The starting design is an antibody Fv that sits across a largely helical, acidic patch of an SB domain-containing protein from Pentapetalae.

Target sequence: MLSEQIGEVANAIKKMSQNQLDVAELYKEVMEIEGFDEATLAHAFDYLVDKERVAKAFIVKSVKLKKLWLEDFLNRRESGY

Starting design: VH: QVQLKESGPGLVAPSQSLSITCTVSGFSLTRNEVNWIRQPPGKGLEWLGMILPSGGVLYNSALKSRLSITKDNSKSQVFLKMNSLQTDDTARYYCARRYFLSVYGGGFDYWGQGTLVTVSA VL: DIQMTQTTSSLSASLGDRVTISCRASHDVKKFLNWYQQKPDGTLKLLIYYTDRLQSGVPSRFSGSGSGTDYSLTISNLEQEDVATYFCQQSNKSPTTFGGGTKLEIK

The two are predicted to dock like this:
């Protein structure tokens, strides 16, 4: 009973650590995107680092989908949202 | 009406620090980027750095060790500090808003009038 | 850093003329190229962004073109109020950098 509960806690901690946002990877993935100026990419990175779940989804997107996400992100800011 | 205005010391001695305040109105620092640019008399423009809505800062790498850019969103103020001034830091210092555009990037669409800083013994 | 070169530092033209100001980058700036007008009193104004996009409130006699490393600003039907210094700026890479400026005067 007690050893089983300790094992369950250890698994939960492992799952939490495996879900951590890798900020260095996010920076690399954002700043390497072609077709955008560096200041715009820095702005997008700062937004993403503050939105962990959005950032995790962004990292796994294809290059094409990352660019579409950035276009949508910038258009929302241009329209004043 | 979007406006930016720089306020600085005018005259500063060599080796001292420069502090300039950019006061903005007509837009929020939580949604807009502000840039610092200087122009030595009779010469061209040099970008010093920028502060993002988040508070993140990009610096001109040639000057990074001497620069600090900070802001107070509630006061609508952006601050430039430059250490270890020399006579070749004599320039007109401008703050400017970067218009945030989609994939077309952005230019500096509003500028302050600039403040002259003279570094002289 | 990307160096921006405006080889013509001073240009003289007549009212009504068409003038072209050149700007060359040391590296491809991917059309992230802006143009500014600086009046004699030191005030600065954005004219063109992203190579050829006209900023709101700027007269249509201003136009931009270019790609890669070679860019230009064209002012058609030159007016007295166009007496100014014109700067190009690349905004592709940090640090953003400016050309040395081209001073336009009326004969």
């Amino acid at each position: 009973m007690l050893s089983e509960q300790i094992g369950e806690v250890a698994n939960a901690i492992k799952k939490m650590s495996q879900n951590q946002l890798d900020v260095a990877e996010l920076y690399k993935e954002v700043m390497e995107i072609e077709g955008f100026d560096e200041a715009t990419l820095a702005h997008a990175f700062d937004y993403l680092v503050d939105k962990e779940r959005v950032a995790k989804a962004f990292i796994v997107k294809s290059v094409k989908l990352k660019k579409l996400w950035l276009e949508d992100f910038l258009n929302r800011r241009e329209s004043g949202y | 009406q979007v406006q930016l205005k720089e306020s600085g010391p005018g005259l500063v001695a060599p080796s001292q620090s420069l502090s300039i305040t950019c006061t903005v109105s007509g837009f929020s620092l939580t949604r807009n980027e502000v840039n610092w640019i200087r122009q030595p008399p009779g010469k061209g423009l040099e970008w010093l750095g920028m502060i993002l809505p988040s508070g993140g800062v990009l610096y001109n790498s040639a000057l990074k060790s001497r620069l600090s850019i900070t802001k107070d969103n509630s006061k609508s103020q952006v601050f430039l500090k430059m250490n270890s001034l020399q006579t070749d830091d004599t320039a007109r210092y401008y703050c400017a808003r970067r218009y945030f555009l989609s994939v077309y990037g952005g230019g500096f669409d509003y500028w302050g009038q600039g403040t002259l800083v003279t570094v002289s013994a | 850093d990307i160096q921006m070169t405006q080889t013509t530092s001073s240009l003289s033209a007549s009212l009504g003329d068409r003038v072209t100001i050149s700007c060359r980058a040391s590296h491809d700036v991917k059309k992230f190229l802006n143009w500014y007008q600086q009046k004699p009193d030191g005030t600065l104004k954005l004219l063109i962004y992203y190579t050829d996009r006209l900023q709101s409130g700027v007269p249509s006699r201003f136009s931009g073109s270019g790609s890669g490393t070679d860019y230009s600003l064209t002012i058609s039907n030159l007016e007295q109020e166009d007496v100014a210094t014109y700067f190009c700026q690349q905004s592709n890479k940090s640090p953003t950098t400016f050309g040395g400026g081209t001073k336009l005067e009326i004969k």

With each chain numbered sequentially, heavy-chain CDR-H2 lies along the target helix bearing Ala39, Ala42, His43 and Asp46, while CDR-H3 reaches target Asp37, Glu71 and Arg77. The light-chain loops cover target Glu34 through Glu38. All structures and effects on binding here are computational predictions, not measurements. Each step is made from, and compared with, the best design so far, called the reference.

The first step, heavy-chain G56S, is predicted to enhance affinity. Gly56 in CDR-H2 only grazes target Asp46, whereas serine hydrogen-bonds to it. Placing a small donor beside the carboxylate probably explains the gain, and this variant becomes the reference.

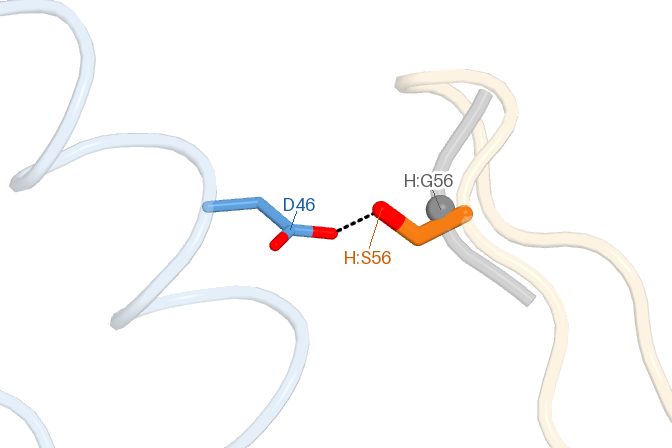
Heavy-chain G56S beside target Asp46, with the old side chain gray, the new one orange and target residues blue. In every panel, a dashed line is a polar contact in that particular model; the discussion ignores those that don't recur across predictions.

With heavy-chain R98F, predicted binding weakens sharply. Arg98 in CDR-H3 forms a salt bridge with target Asp37 and a hydrogen bond with target Thr40. A phenyl ring can supply neither, which may be why the variant cannot be placed reliably on the target. Arginine stays.

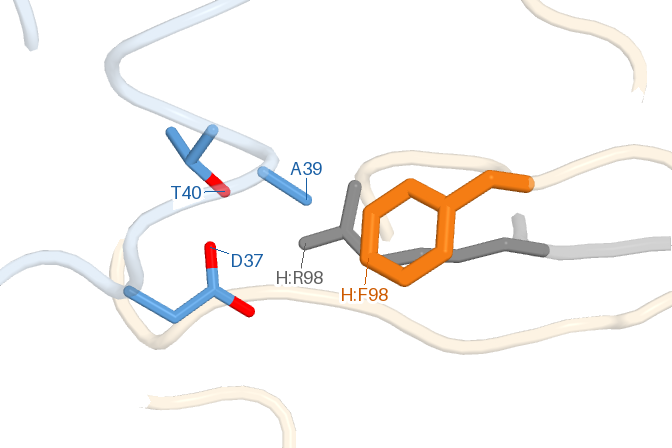
Heavy-chain R98F with target Asp37, Ala39 and Thr40.

Under heavy-chain E33L plus light-chain S94T, the interface is expected to become much stronger. The contacts hardly explain it. In CDR-H1, Glu33 brushes target Ala39 and His43, and leucine brushes only Ala39. In CDR-L3, threonine keeps serine's backbone and side-chain hydrogen bonds to target Glu38. Removing a negative charge near an acidic surface may help, but neither edit is tested alone. Both carry forward.

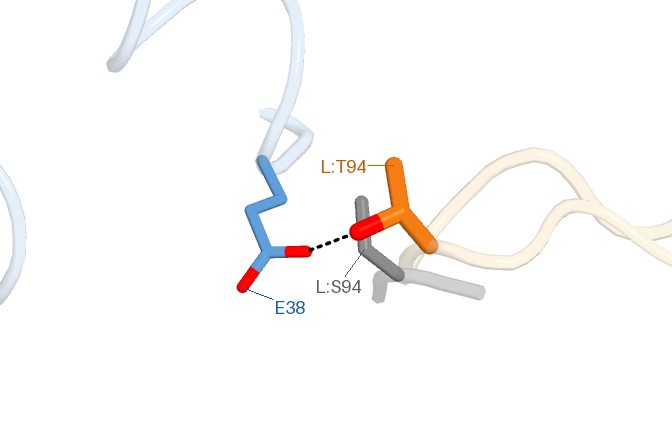
Light-chain S94T with target Glu38.

If heavy-chain L52A and S54R are applied with light-chain S91V, predicted binding goes down steeply. In the reference, heavy-chain Leu52 rests against target Ala42 and His43, heavy-chain Ser54 hydrogen-bonds to target Asp46, and light-chain Ser91 skims target Asp37. The variant has no dependable binding geometry to compare. Lost leucine packing is one plausible cause, and all three edits are dropped.

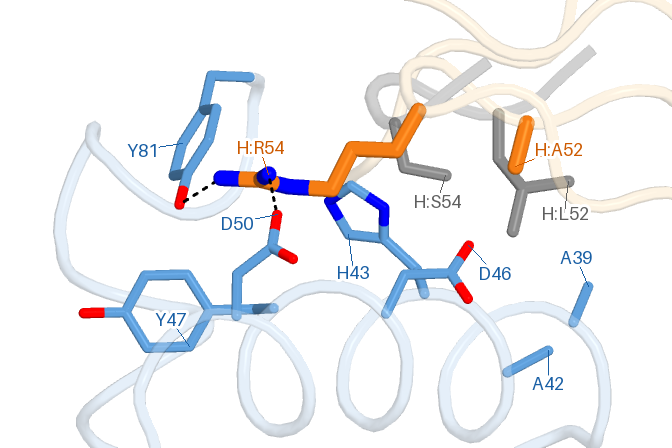
Heavy-chain S54R and L52A with target residues including Ala42, His43, Asp46 and Asp50.

Combining heavy-chain S54R with light-chain F32H and N92Y is an affinity-enhancing change in the prediction. Heavy-chain Arg54 trades serine's hydrogen bond for a salt bridge with target Asp50 and lies along target Asp46 and Tyr47. In CDR-L1, Phe32 covers target Gly35 through Asp37, while histidine keeps the Asp37 contact and hydrogen-bonds to the Gly35 backbone. Light-chain Tyr92 retains the backbone bond to target Glu38 and adds packing against target Phe36 and Asp37. Charge pairing and aromatic coverage may both contribute, and all three join the reference.

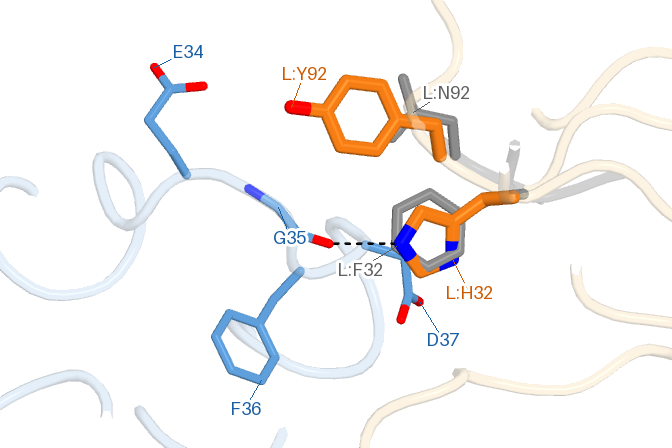
Light-chain N92Y and F32H with target Glu34 through Asp37.

With heavy-chain R31S, computed binding holds steady. Arg31 in CDR-H1 sits near the like-charged target Arg77, which serine scarcely reaches. Any repulsion relieved seems to matter little, and the reference is unchanged.

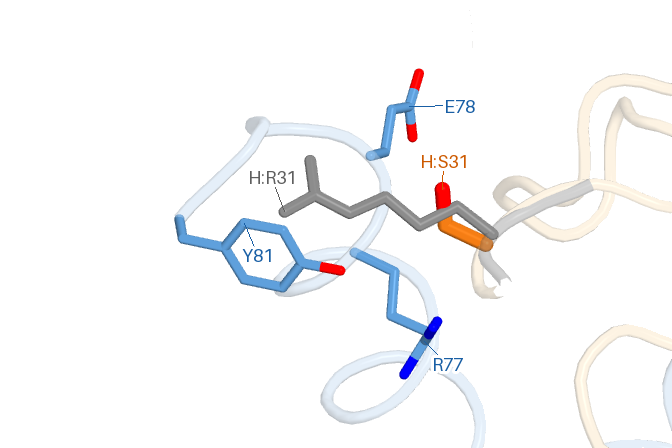
Heavy-chain R31S with target Arg77, Glu78 and Tyr81.

Under heavy-chain L52F and L101F plus light-chain T94Y, the modelled interface becomes far weaker. Heavy-chain Phe52 contacts target Ala39 and Ala42, giving up leucine's contact with target His43. Heavy-chain Phe101 keeps leucine's contact with target Arg77 and adds Glu78. Light-chain Tyr94 retains only the backbone bond to target Glu38 and leans on target Ala39. The rings at heavy-chain 52 and light-chain 94 may be too bulky, though their effects cannot be separated. None of the edits is kept.

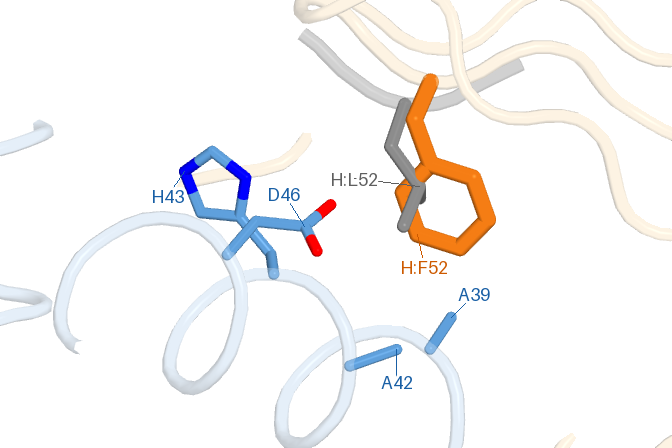
Heavy-chain L52F with target Ala39, Ala42, His43 and Asp46.

If heavy-chain R54S and F100L are applied with light-chain H32F, binding is predicted to stay flat. Heavy-chain Ser54 swaps the salt bridge to target Asp50 for a hydrogen bond to Asp46, and heavy-chain Leu100 loses phenylalanine's contact with target His43. Light-chain Phe32 gives up the bond to target Gly35 but takes over target Phe36 from light-chain Tyr92, while light-chain Lys93 meets target Glu38. Gains and losses seem to cancel, and the reference stands.

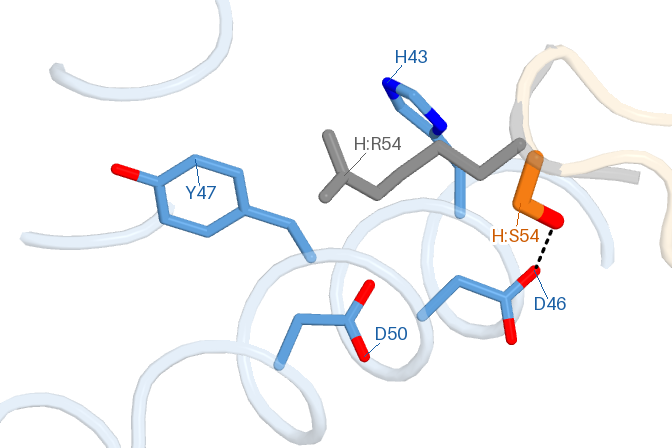
Heavy-chain R54S with target His43, Asp46, Tyr47 and Asp50.

Heavy-chain R31S with R98E greatly reduces predicted affinity. No reliable complex emerges. Since R31S alone is neutral, suspicion falls on R98E, which replaces the salt-bridge partner of target Asp37 with a charge likely to repel it. Both edits are discarded.

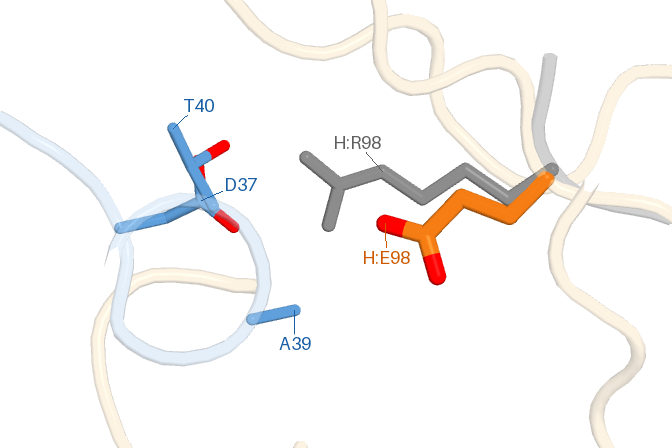
Heavy-chain R98E laid onto the earlier design's pose, with target Asp37, Ala39 and Thr40.

With heavy-chain R31H and G105H, modelled binding holds level. Where heavy-chain Arg31 sits near target Arg77, histidine hydrogen-bonds to the target Gly80 backbone and rests on Tyr81. Heavy-chain His105 loses glycine's faint contacts with target Asp37 and Thr40. The new contacts at the target's tail bring no evident net benefit, so the reference remains.

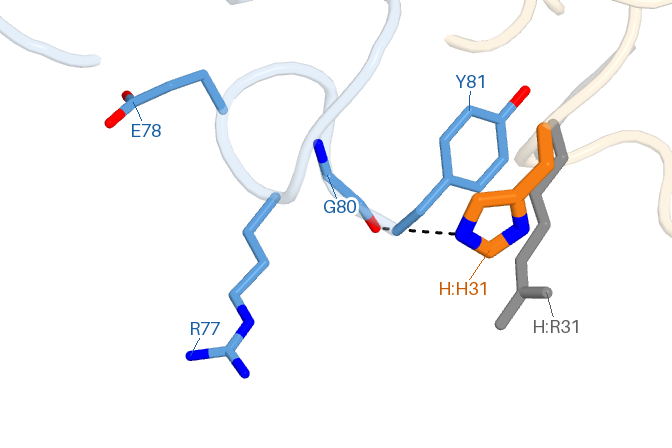
Heavy-chain R31H with target Arg77, Glu78, Gly80 and Tyr81.

Under heavy-chain Y99G, L101F and F108I, the interface is predicted to become stronger. Leu101 lies against target Arg77, but Phe101 settles onto target Ala39, Thr40 and His43. Heavy-chain positions 99 and 108 make no lasting target contact before or after. Their edits may reshape CDR-H3 so the ring can reach this helix, since the earlier Phe101 variant faces target Arg77 instead. The trio becomes the reference.

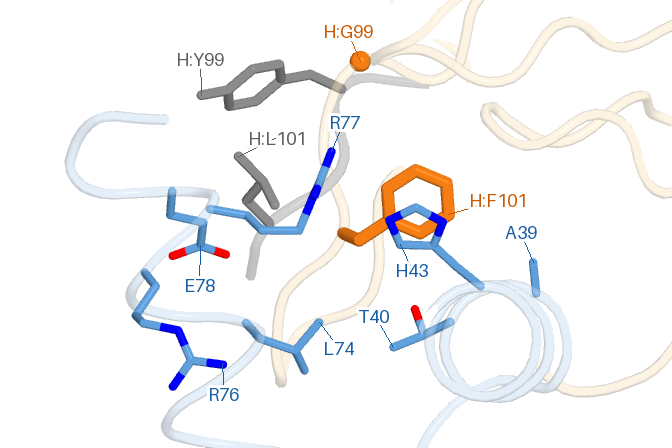
Heavy-chain L101F and Y99G with target residues including Ala39, Thr40, His43 and Arg77.

If heavy-chain R31K is applied, expected binding stays flat. Arg31 now hydrogen-bonds to the target Tyr81 backbone, while lysine finds no stable partner. That bond appears dispensable, though the reference keeps arginine.

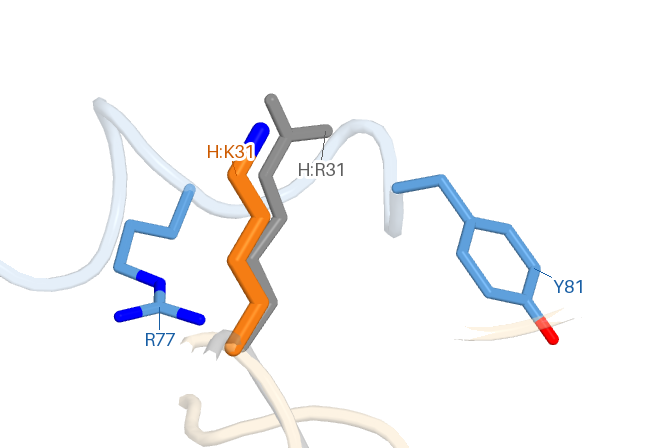
Heavy-chain R31K with target Arg77 and Tyr81.

Heavy-chain F101L and V103D with light-chain Y92N make a computed affinity-reducing change. Heavy-chain Leu101 leaves target Ala39, Thr40 and His43 and merely brushes Leu74. Heavy-chain Asp103 loses valine's packing against target Phe36 and Glu71, and light-chain Asn92 keeps only the backbone bond to target Glu38. The binder shifts: heavy-chain Phe100 moves onto target Thr40 and His43, heavy-chain Ser102 bonds to target Asn75, and light-chain Thr94 loses its packing against Glu38. The new contacts apparently fail to offset the lost nonpolar ones, and the reference is retained.

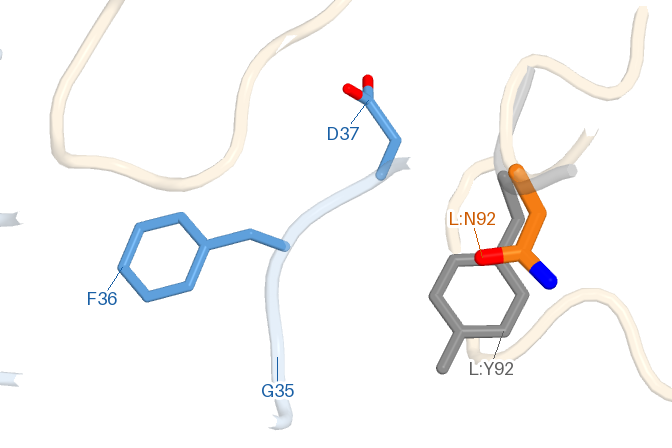
Light-chain Y92N with target Gly35, Phe36 and Asp37.

With heavy-chain R54S, F101L and V103G, predicted binding weakens. Ser54 again exchanges target Asp50 for a hydrogen bond to Asp46, Leu101 only grazes target Leu74, and Gly103 barely reaches target Phe36 and Leu74. Light-chain His32 picks up target Phe36. Because R54S also appears in a neutral step, reduced CDR-H3 packing is the likelier cause. These edits are set aside.

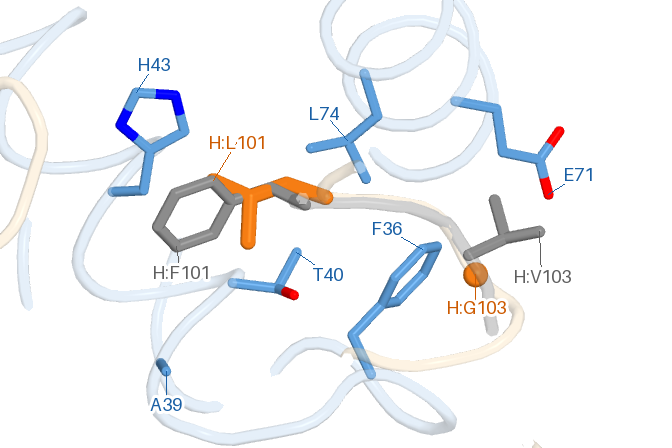
Heavy-chain F101L and V103G with target Phe36, Ala39, Thr40, His43, Glu71 and Leu74.

Under heavy-chain S102T plus light-chain S91T and T94V, the computed interface becomes neither stronger nor weaker. Heavy-chain Thr102 loses serine's contact with target Glu78, and light-chain position 91 remains marginal. Light-chain Val94, lacking a hydroxyl, holds target Glu38 only through its backbone, and light-chain Tyr92 leaves target Asp37. In possible compensation, light-chain Lys93 forms a salt bridge with Glu38 and light-chain His32 meets target Phe36. The reference does not change.

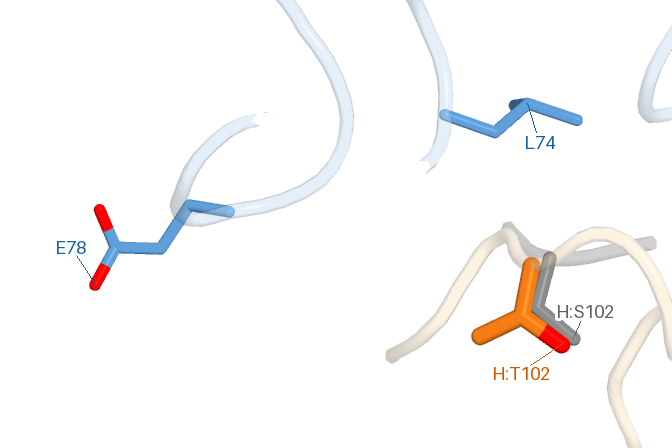
Heavy-chain S102T with target Leu74 and Glu78.

The best design overall carries heavy-chain E33L, S54R, G56S, Y99G, L101F and F108I with light-chain F32H, N92Y and S94T. It is predicted to bind far better than the start, with a confidently modelled interface.

Final design: VH: QVQLKESGPGLVAPSQSLSITCTVSGFSLTRNLVNWIRQPPGKGLEWLGMILPRGSVLYNSALKSRLSITKDNSKSQVFLKMNSLQTDDTARYYCARRGFFSVYGGGIDYWGQGTLVTVSA VL: DIQMTQTTSSLSASLGDRVTISCRASHDVKKHLNWYQQKPDGTLKLLIYYTDRLQSGVPSRFSGSGSGTDYSLTISNLEQEDVATYFCQQSYKTPTTFGGGTKLEIK

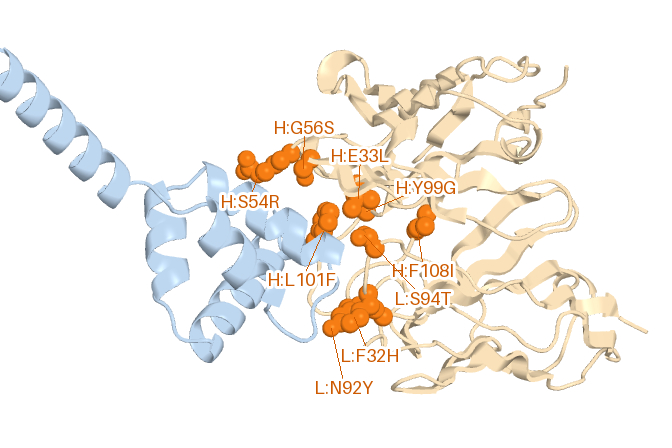
The final complex, with the target pale blue, the binder pale orange and side chains that differ from the start as orange spheres.

For this target, the predictions favor positive charges and hydrogen-bond donors facing its acidic residues. The clearest case is heavy-chain Arg98 at target Asp37, followed by heavy-chain Ser56 at target Asp46. Heavy-chain Arg54 at target Asp50 and light-chain Thr94 at target Glu38 fit the pattern, though each can be replaced in a neutral combination.

They also favor nonpolar packing between those charges, on evidence from grouped edits: heavy-chain Leu52 and Phe101 along target Ala39 to His43, and heavy-chain Val103 and light-chain Tyr92 around target Phe36. Uncharged leucine at heavy-chain 33 accompanies a large gain, while heavy-chain 31 tolerates serine, histidine or lysine. The changes to avoid are an aromatic or acidic residue at heavy-chain 98 and, less certainly, resizing heavy-chain Leu52, placing a large ring at light-chain 94, or stripping the hydrophobic contacts from CDR-H3.